# Reading a nanobody interface on nitrate reductase, one change at a time

The surface to picture is a patch of two helical stretches and a loop. One stretch offers R28 and L29. The other runs through S74, R75, D78 and Y82, with D70 and S72 on the loop beside it. The patch mixes both charges with a few greasy or aromatic spots, so a binder needs charge partners as well as side chains that can pack.

The target is nitrate reductase from Halomonadaceae, possibly only one domain of it. The binder is a nanobody, a single antibody domain that reaches its target mainly through three loops, CDR1, CDR2 and CDR3. Structures and binding effects here are all computed, and none has been tested in the laboratory. Residues are numbered sequentially along each chain.

Target sequence: MFHDPENRILAWLHADPVRCEALELAERLGLADWCLAAGFVRNLVWDRLHGYAHSTPLNDIDLVYFDPDDDSESRDRDLEGYLNSVSRLPWSVKNQARMHERNGDAPYRSTSDAMTYWVERETAVGVRLDGREACRWCLPSA

Starting binder sequence: QVQLVESGGGLVQPGRSLRLSCAASGYNIRGRILAWYRQAPGKQRELVASILNGGAIDYADSVKGRFTISRDNGKNTVYLQMNSLKPEDTAVYYCNVGYLEYWGQGTQVTVSS

Co-folded model of the target and the binder:
């Protein structure tokens, strides 16, 4: 029973060394308006609610960010290459400032704005580090 | 079409300094991963210094405190300031941008008395 789900999920994140590694690597990149989203939080919650002895595999680590000043696809490929070279995690990097045409949406205003368009509500949640190793929620904007 | 042109190499005595430059054209270095590598005869190419997207900088242990990587976005140029040069710094130095995607031709640095 989750009486304060925000704090409980943060405690689970801090106890998960794989997810901590991912958050630290992503923070070091210094990307604007970034978070780790989609299955990153969803799978952790699923595993803890079901008491699994083994973590559900993360098929990809979805790093999303918003930077309209450099929205080229090649930037995302470079970031993926670097992250894959320093970790054994399956990174996917997407600048939300370049995704609206492919998704058939109006231009996004932020990462949180882009997340309001995501179809699967359980994947429209993310986390980031706030410079002091404290996790911060990244949620769809109102 | 991307071109990277290194310059500033040469023959110098131990303890002296050199500044390498890498001018990029056809590629905007702002906000990109930038690096210098070096390769000595008979050895594998090794990372010397890098600047990550957000500005975090890494150095090989062998050059920490002596070398400084920097960038000038206005000139679209990456630099490597090499101080207190040692004979073991002798190598061809390569500029790399876009995480192993684009390479310069290399510039020779030779440190010998």
């Amino acid at each position: 029973m989750f009486h304060d789900p925000e704090n409980r999920i943060l405690a689970w994140l801090h106890a998960d060394p794989v997810r901590c590694e991912a958050l630290e690597l992503a923070e070091r990149l210094g990307l604007a308006d970034w978070c780790l989203a989609a299955g990153f939080v969803r799978n952790l919650v699923w595993d803890r609610l079901h008491g699994y002895a083994h973590s559900t595999p993360l098929n990809d680590i979805d790093l999303v960010y918003f930077d309209p000043d450099d929205d080229s696809e090649s930037r995302d490929r470079d970031l993926e290459g670097y992250l894959n070279s320093v970790s054994r995690l399956p990174w996917s990097v997407k600048n939300q400032a370049r995704m609206h045409e492919r998704n058939g949406d109006a231009p996004y205003r932020s990462t949180s704005d882009a997340m309001t368009y995501w179809v699967e509500r359980e994947t429209a949640v993310g986390v980031r580090l706030d410079g002091r190793e404290a996790c911060r929620w990244c949620l769809p904007s109102a | 079409q991307v071109q990277l042109v290194e310059s500033g190499g040469g023959l110098v005595q131990p303890g002296r300094s050199l500044r390498l430059s890498c001018a990029a054209s056809g590629y905007n270095i702002r906000g990109r991963i930038l690096a210098w590598y070096r390769q000595a005869p008979g050895k594998q190419r090794e990372l010397v210094a890098s600047i990550l997207n957000g500005g975090a900088i890494d150095y090989a242990d062998s050059v920490k405190g002596r070398f400084t990587i920097s960038r000038d976005n206005g000139k679209n140029t990456v630099y490597l300031q090499m101080n207190s040069l040692k004979p073991e710094d002798t190598a061809v130095y390569y500029c790399n941008v876009g995480y192993l995607e684009y390479w310069g031709q290399g510039t020779q640095v030779t440190v010998s008395s």

In the starting model, CDR1 supplies R32, which forms salt bridges with the target's D70 and D78. CDR2 lies over R28, L29 and Y82, and CDR3 places Y99 against G81, Y82 and S85. Each variant below is compared with the parent sequence, meaning the best design so far.

## I57P

The I57P variant, changed in CDR2, should bind the target less avidly than the parent sequence, so the parent is kept. I57 sits at the rim of the interface, just grazing the target's R28. With P57, the model no longer places the loop reliably. Proline is rigid, and a plausible reading is that it disturbs the shape of CDR2 more than it costs in direct contact.

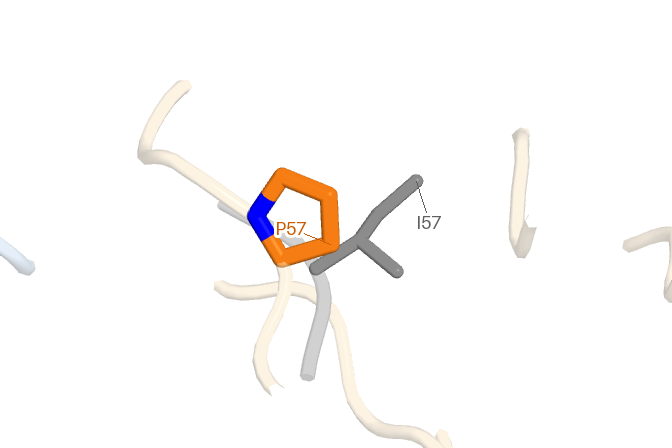
Close-up of I57P, with the old side chain in gray and the new one in orange; no target residue is close enough to be drawn. Here and below, any dashes link polar atoms that lie close in one sampled model; only those that persist from model to model count as bonds in the text.

## Y99Q

Our model suggests that Y99Q, in CDR3, hinders recognition of the target; the parent sequence stands. Y99 packs on the target's G81, Y82 and S85 and also hydrogen-bonds to S85. Q99 has no dependable placement. Glutamine is polar but has no aromatic ring, so lost packing probably matters here.

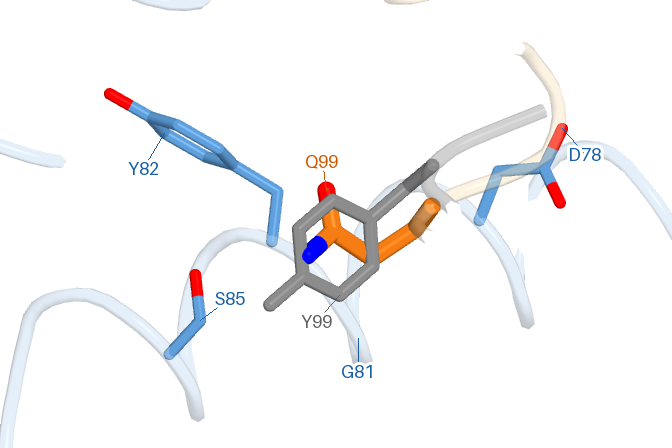
Close-up of Y99Q beside the target's D78, G81, Y82 and S85.

## R32S, L52Y and G54A

Together, R32S in CDR1 with L52Y and G54A in CDR2 make predicted binding weaker, and none is carried forward. In the parent, R32 pairs with D70 and D78, L52 packs on R28 and Y82, and G54 shares a backbone hydrogen bond with L29. The variant's own contacts cannot be read with confidence. Serine cannot replace arginine's positive charge, which may contribute, but the three changes are not separated.

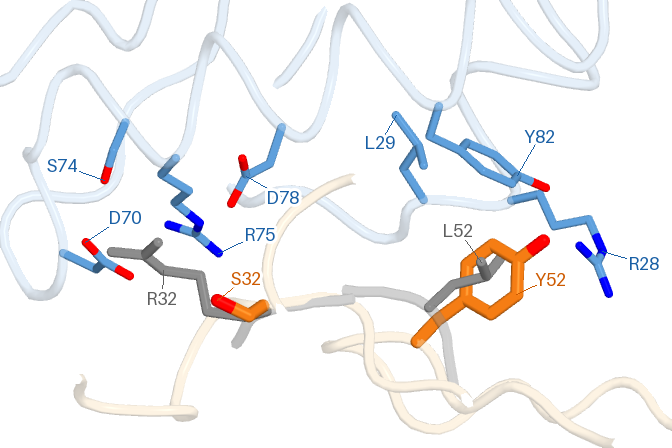
Close-up of R32S and L52Y, with the variant laid onto the earlier pose, near the target's R28, D70, D78 and Y82.

## R32W, L52E and Y99L

The variant with R32W, L52E and Y99L, one change in each CDR, shows reduced predicted binding to the target. The parent sequence remains in place. W32 is large and aromatic but lacks the charge that R32 offers D70 and D78, while L99 lacks the ring that Y99 packs on Y82. E52 could in principle attract R28, yet the model settles on no clear arrangement. Any of the three could be responsible.

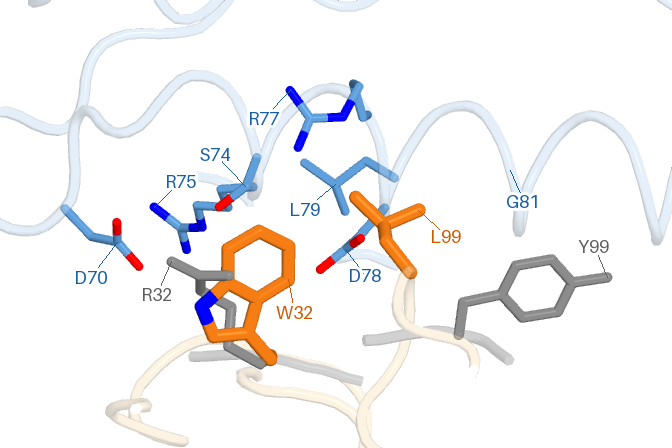
Close-up of R32W and Y99L, with the variant laid onto the earlier pose, near the target's D70, R75, D78 and G81.

## R30Y, G54S and Y99G

When R30Y, G54S and Y99G are introduced into the parent sequence, predicted binding to the target is weakened, and the parent is retained. R30, in CDR1, only brushes D70, and G54 makes its backbone bond to L29. Y99 has the most to lose, since glycine has no side chain to pack on G81, Y82 and S85. That makes Y99G a reasonable suspect, though not a proven one, because the new interface is not clearly resolved.

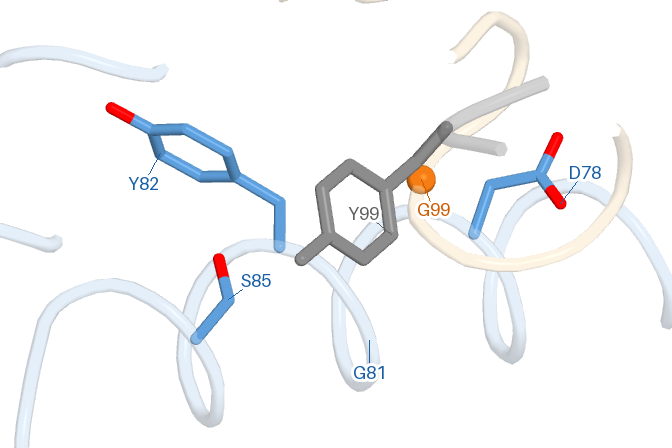
Close-up of Y99G beside the target's D78, G81, Y82 and S85.

## G54H

The G54H variant should bind the target just as the parent sequence does, so there is no reason to replace the parent. The glycine's backbone hydrogen bond with L29 disappears, and H54 makes only slight contact with that same residue. The near-tie suggests that this one bond is not decisive and that CDR2 has room for a side chain here.

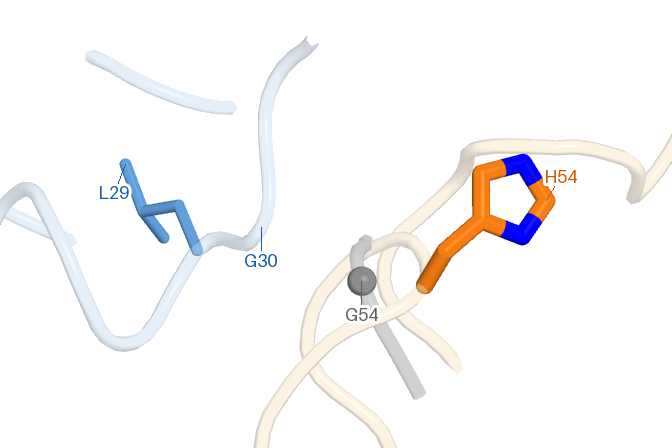
Close-up of G54H near the target's L29 and G30.

## G54S

Our model suggests that G54S enhances recognition of the target, and S54 joins the parent sequence. The backbone bond to L29 gives way to a hydrogen bond from the serine side chain to the backbone of R28. A small polar group seems to suit this spot. The same change appeared earlier beside R30Y and Y99G, so the weakness of that variant more likely comes from its other changes or from the combination.

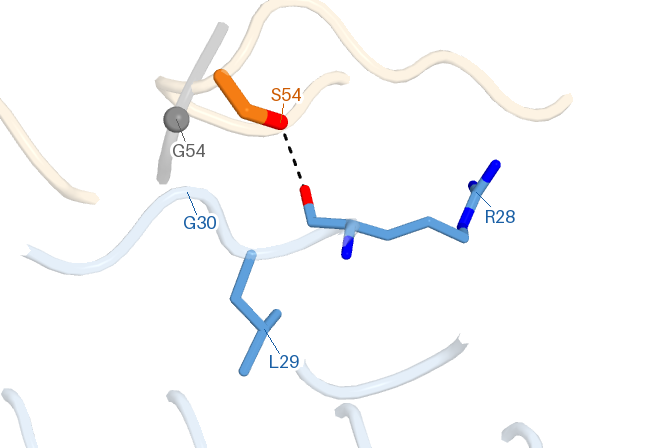
Close-up of G54S near the target's R28, L29 and G30.

## I33F, A56S and Y99G

I33F in CDR1, A56S in CDR2 and Y99G in CDR3 together make predicted binding much weaker, and the parent with S54 is kept. In that parent, I33 packs on L79 and Y82, A56 on R28, and Y99 on D78, G81, Y82 and S85. The variant's placement is uncertain. Removing the tyrosine side chain again fits a loss of packing, but the shares of F33 and S56 are unknown.

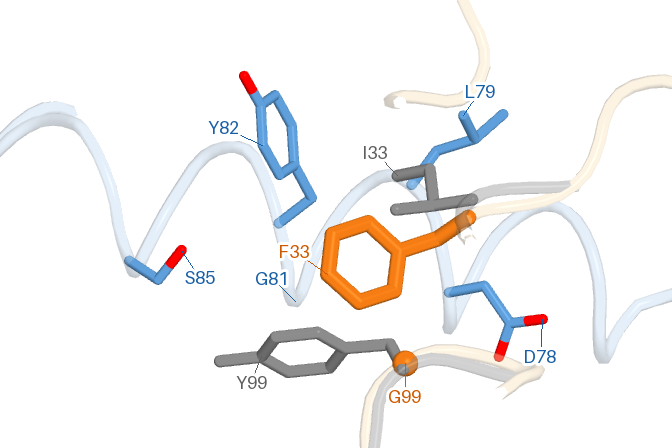
Close-up of I33F and Y99G, with the variant laid onto the earlier pose, near the target's D78, L79, G81 and Y82.

## L52F

The L52F variant, changed in CDR2, shows greatly improved predicted binding to the target, and F52 is carried forward. F52 packs on the same three residues as L52 did: R28, L29 and Y82. Its larger aromatic side chain probably covers them better. Nearby, the binder's N53 gains a side-chain hydrogen bond to the backbone of G30, and S54 now packs on R28.

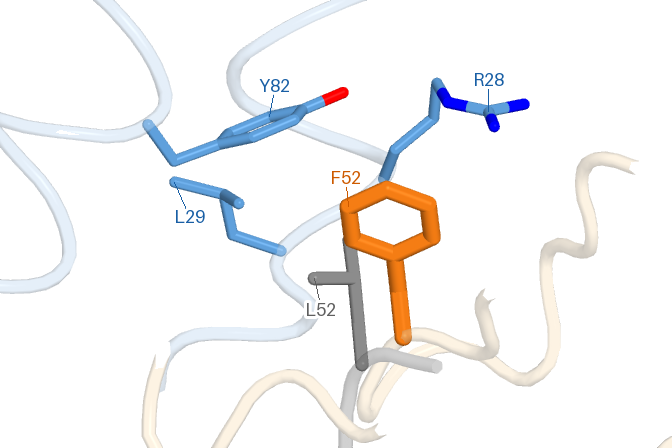
Close-up of L52F near the target's R28, L29 and Y82.

## A56M

When A56M is introduced into the parent sequence, predicted binding to the target is weakened, so A56 stays. Both alanine and methionine pack on R28, and the listed contacts do not explain the drop. Methionine's longer, more flexible side chain may simply fit less well in CDR2.

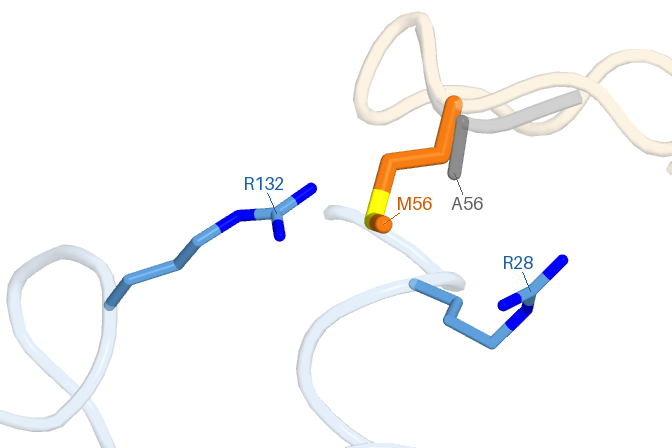
Close-up of A56M near the target's R28 and R132.

## I33L, G98H and Y99I

The variant with I33L, G98H and Y99I should bind the target far less avidly than the parent sequence, which is left as it is. I33 packs on L79 and Y82, G98 in CDR3 lies close to D78, and Y99 packs on G81 and Y82 while hydrogen-bonding to S85. Isoleucine at 99 is greasy but neither aromatic nor able to make that bond, a likely handicap. With three changes and no trustworthy pose, the blame cannot be divided.

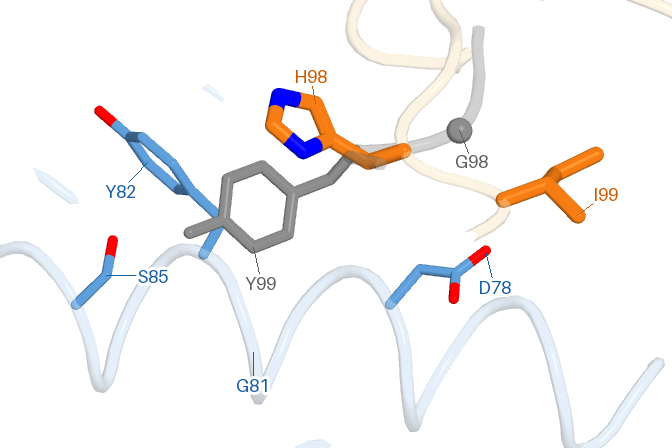
Close-up of G98H and Y99I, with the variant laid onto the earlier pose, near the target's D78, G81, Y82 and S85.

## R30K

Our model suggests that R30K, in CDR1, does not affect recognition of the target, and the parent keeps R30. In the current parent, R30 forms a salt bridge with D67; K30 instead just reaches D70. The positive charge survives, but the salt bridge does not, so that bridge probably adds little overall.

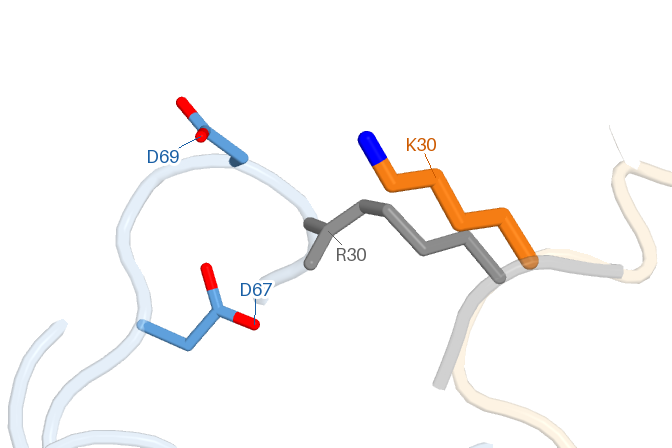
Close-up of R30K near the target's D67 and D69.

## S54E

S54E makes predicted binding much weaker, and S54 is retained. The serine's hydrogen bond to the backbone of R28 and its packing on that residue both vanish. E54 only skims L29, and F52 loses its own packing on R28. An acid near an arginine looks attractive on paper, but this one forms no salt bridge, and the larger charged group seems to disturb its neighbor.

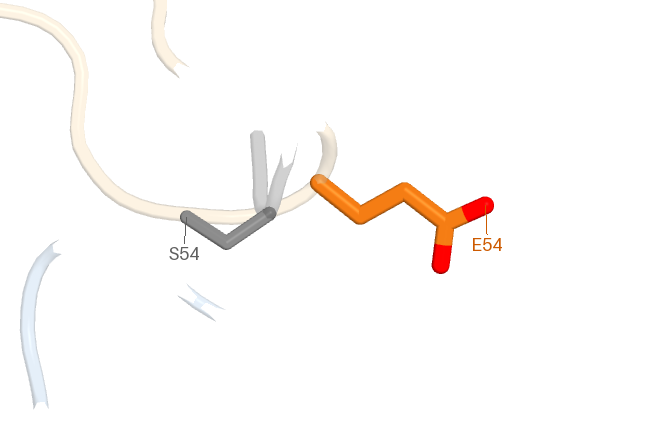
Close-up of S54E, with the old binder laid onto the new pose; no target residue is close enough to be drawn.

## G98N

The G98N variant shows greatly reduced predicted binding to the target, so the glycine remains. N98 actually gains a hydrogen bond to D78 and packs on it, while I33 loses its packing on L79. That loss may contribute, but the contacts do not account for so large a drop. A new bond is not always a net gain.

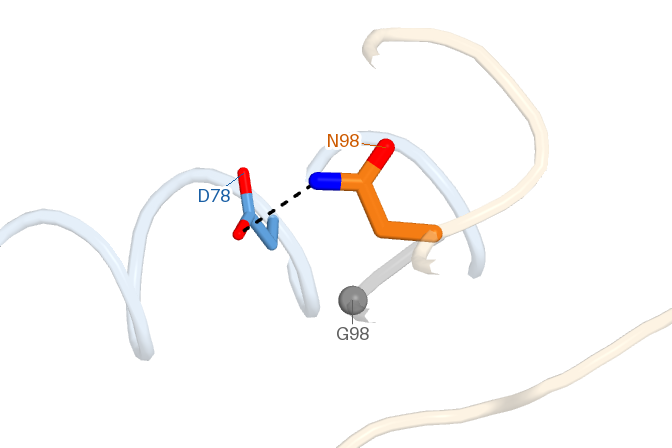
Close-up of G98N near the target's D78.

## G31D

When G31D is introduced into the parent sequence, predicted binding to the target is greatly weakened, and G31 is kept. This CDR1 glycine lies against R75, where an acid might be expected to help. The model offers no reliable pose for D31, so the contacts cannot explain the result. Perhaps the position has little room for a side chain.

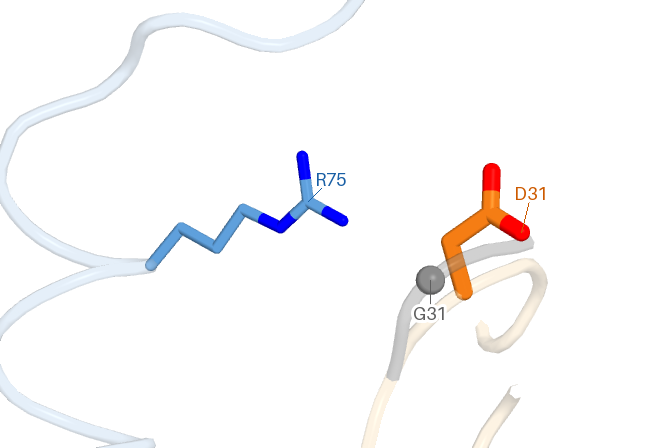
Close-up of G31D near the target's R75.

## G98Y

The G98Y variant should bind the target far less avidly than the parent sequence, which again holds its place. Y98 packs on Y82, R32 gains a hydrogen bond to S74, and I33 gains packing on L29. Against this, R30 moves close to R75, which carries the same charge. The contacts are mixed and do not explain the size of the loss; a bulky side chain in place of glycine may force CDR3 into a poorer arrangement.

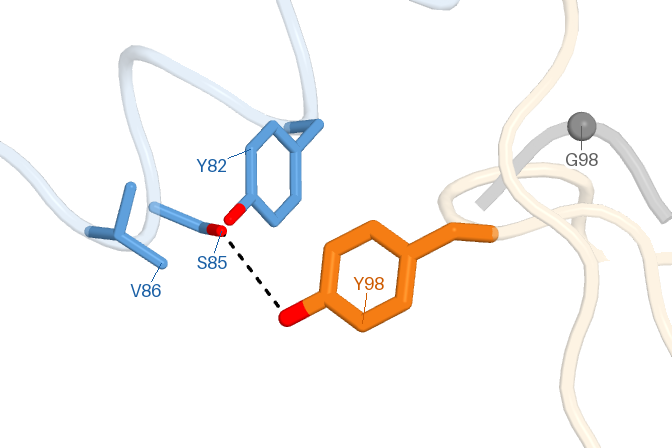
Close-up of G98Y, with the old binder laid onto the new pose, near the target's Y82, S85 and V86.

## G55R, A56V and L100P

Our model suggests that G55R and A56V in CDR2, with L100P in CDR3, together enhance recognition of the target, and all three enter the parent sequence. G55 had no steady contact, whereas R55 forms a salt bridge with E27 and packs on R28. V56 packs on R28, L29 and Y82, where A56 reached only R28. P100 just grazes S74. The whole pose shifts: R32 gives up its salt bridge with D78, and F52 exchanges R28 for L79. Opposite charge at 55 and added greasy surface at 56 offer a plausible reason, but the three changes are not tested apart.

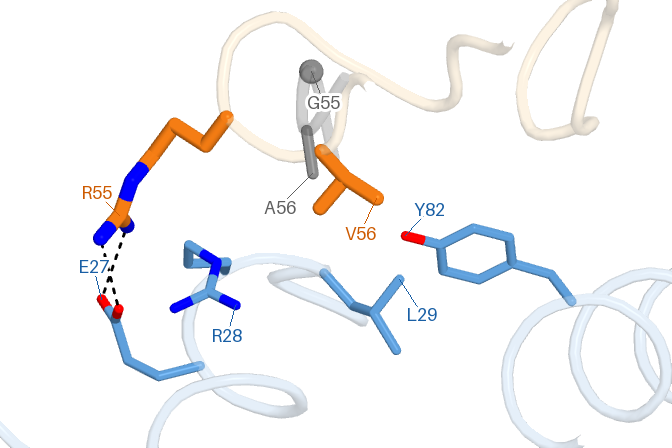
Close-up of G55R and A56V, with the old binder laid onto the new pose, near the target's E27, R28, L29 and Y82.

## The overall best design

This last variant is the best overall, and its predicted binding is far stronger than that of the starting design. It carries L52F, G54S, G55R, A56V and L100P.

Final binder sequence: QVQLVESGGGLVQPGRSLRLSCAASGYNIRGRILAWYRQAPGKQRELVASIFNSRVIDYADSVKGRFTISRDNGKNTVYLQMNSLKPEDTAVYYCNVGYPEYWGQGTQVTVSS

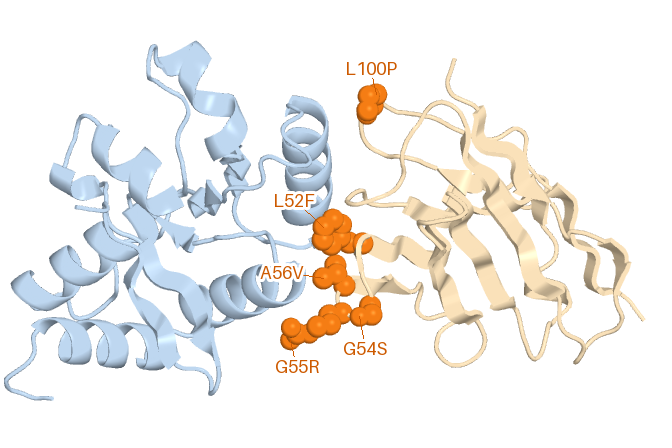
The whole final complex, with the target in pale blue, the binder in pale orange, and the side chains that differ from the start as orange spheres.

## What this target wants from a binder

The predictions favor a CDR2 that combines packing with well-placed polarity. Position 52 favors phenylalanine, which packs on L29 and L79 in the final model; tyrosine and glutamate were tried there only alongside other changes. Position 54 favors small, polar serine, tolerates histidine in the starting design, and disfavors glutamate. Arginine at 55, facing E27, and valine at 56 look promising, but only as a set with P100. Methionine at 56 is disfavored, as is proline at 57. N53 and D58, never varied, hydrogen-bond to the target in the final model and are sensible to keep.

In CDR1, R32 supplies positive charge for D70, and both variants that lose it are predicted to be weaker, though always with other changes present. I33 packs on D78 and Y82; its replacements were also tested only in groups. Position 30 accepts lysine as readily as arginine, while G31 is best left alone.

In CDR3, the predictions favor an aromatic tyrosine at 99. Glutamine alone weakens predicted binding, and leucine, glycine and isoleucine appear only in weaker combinations. Position 98 favors glycine: asparagine and tyrosine are both strongly disfavored, even though they add contacts. The wider lesson is to judge a change by what it does to the whole interface, not by the one new contact it promises.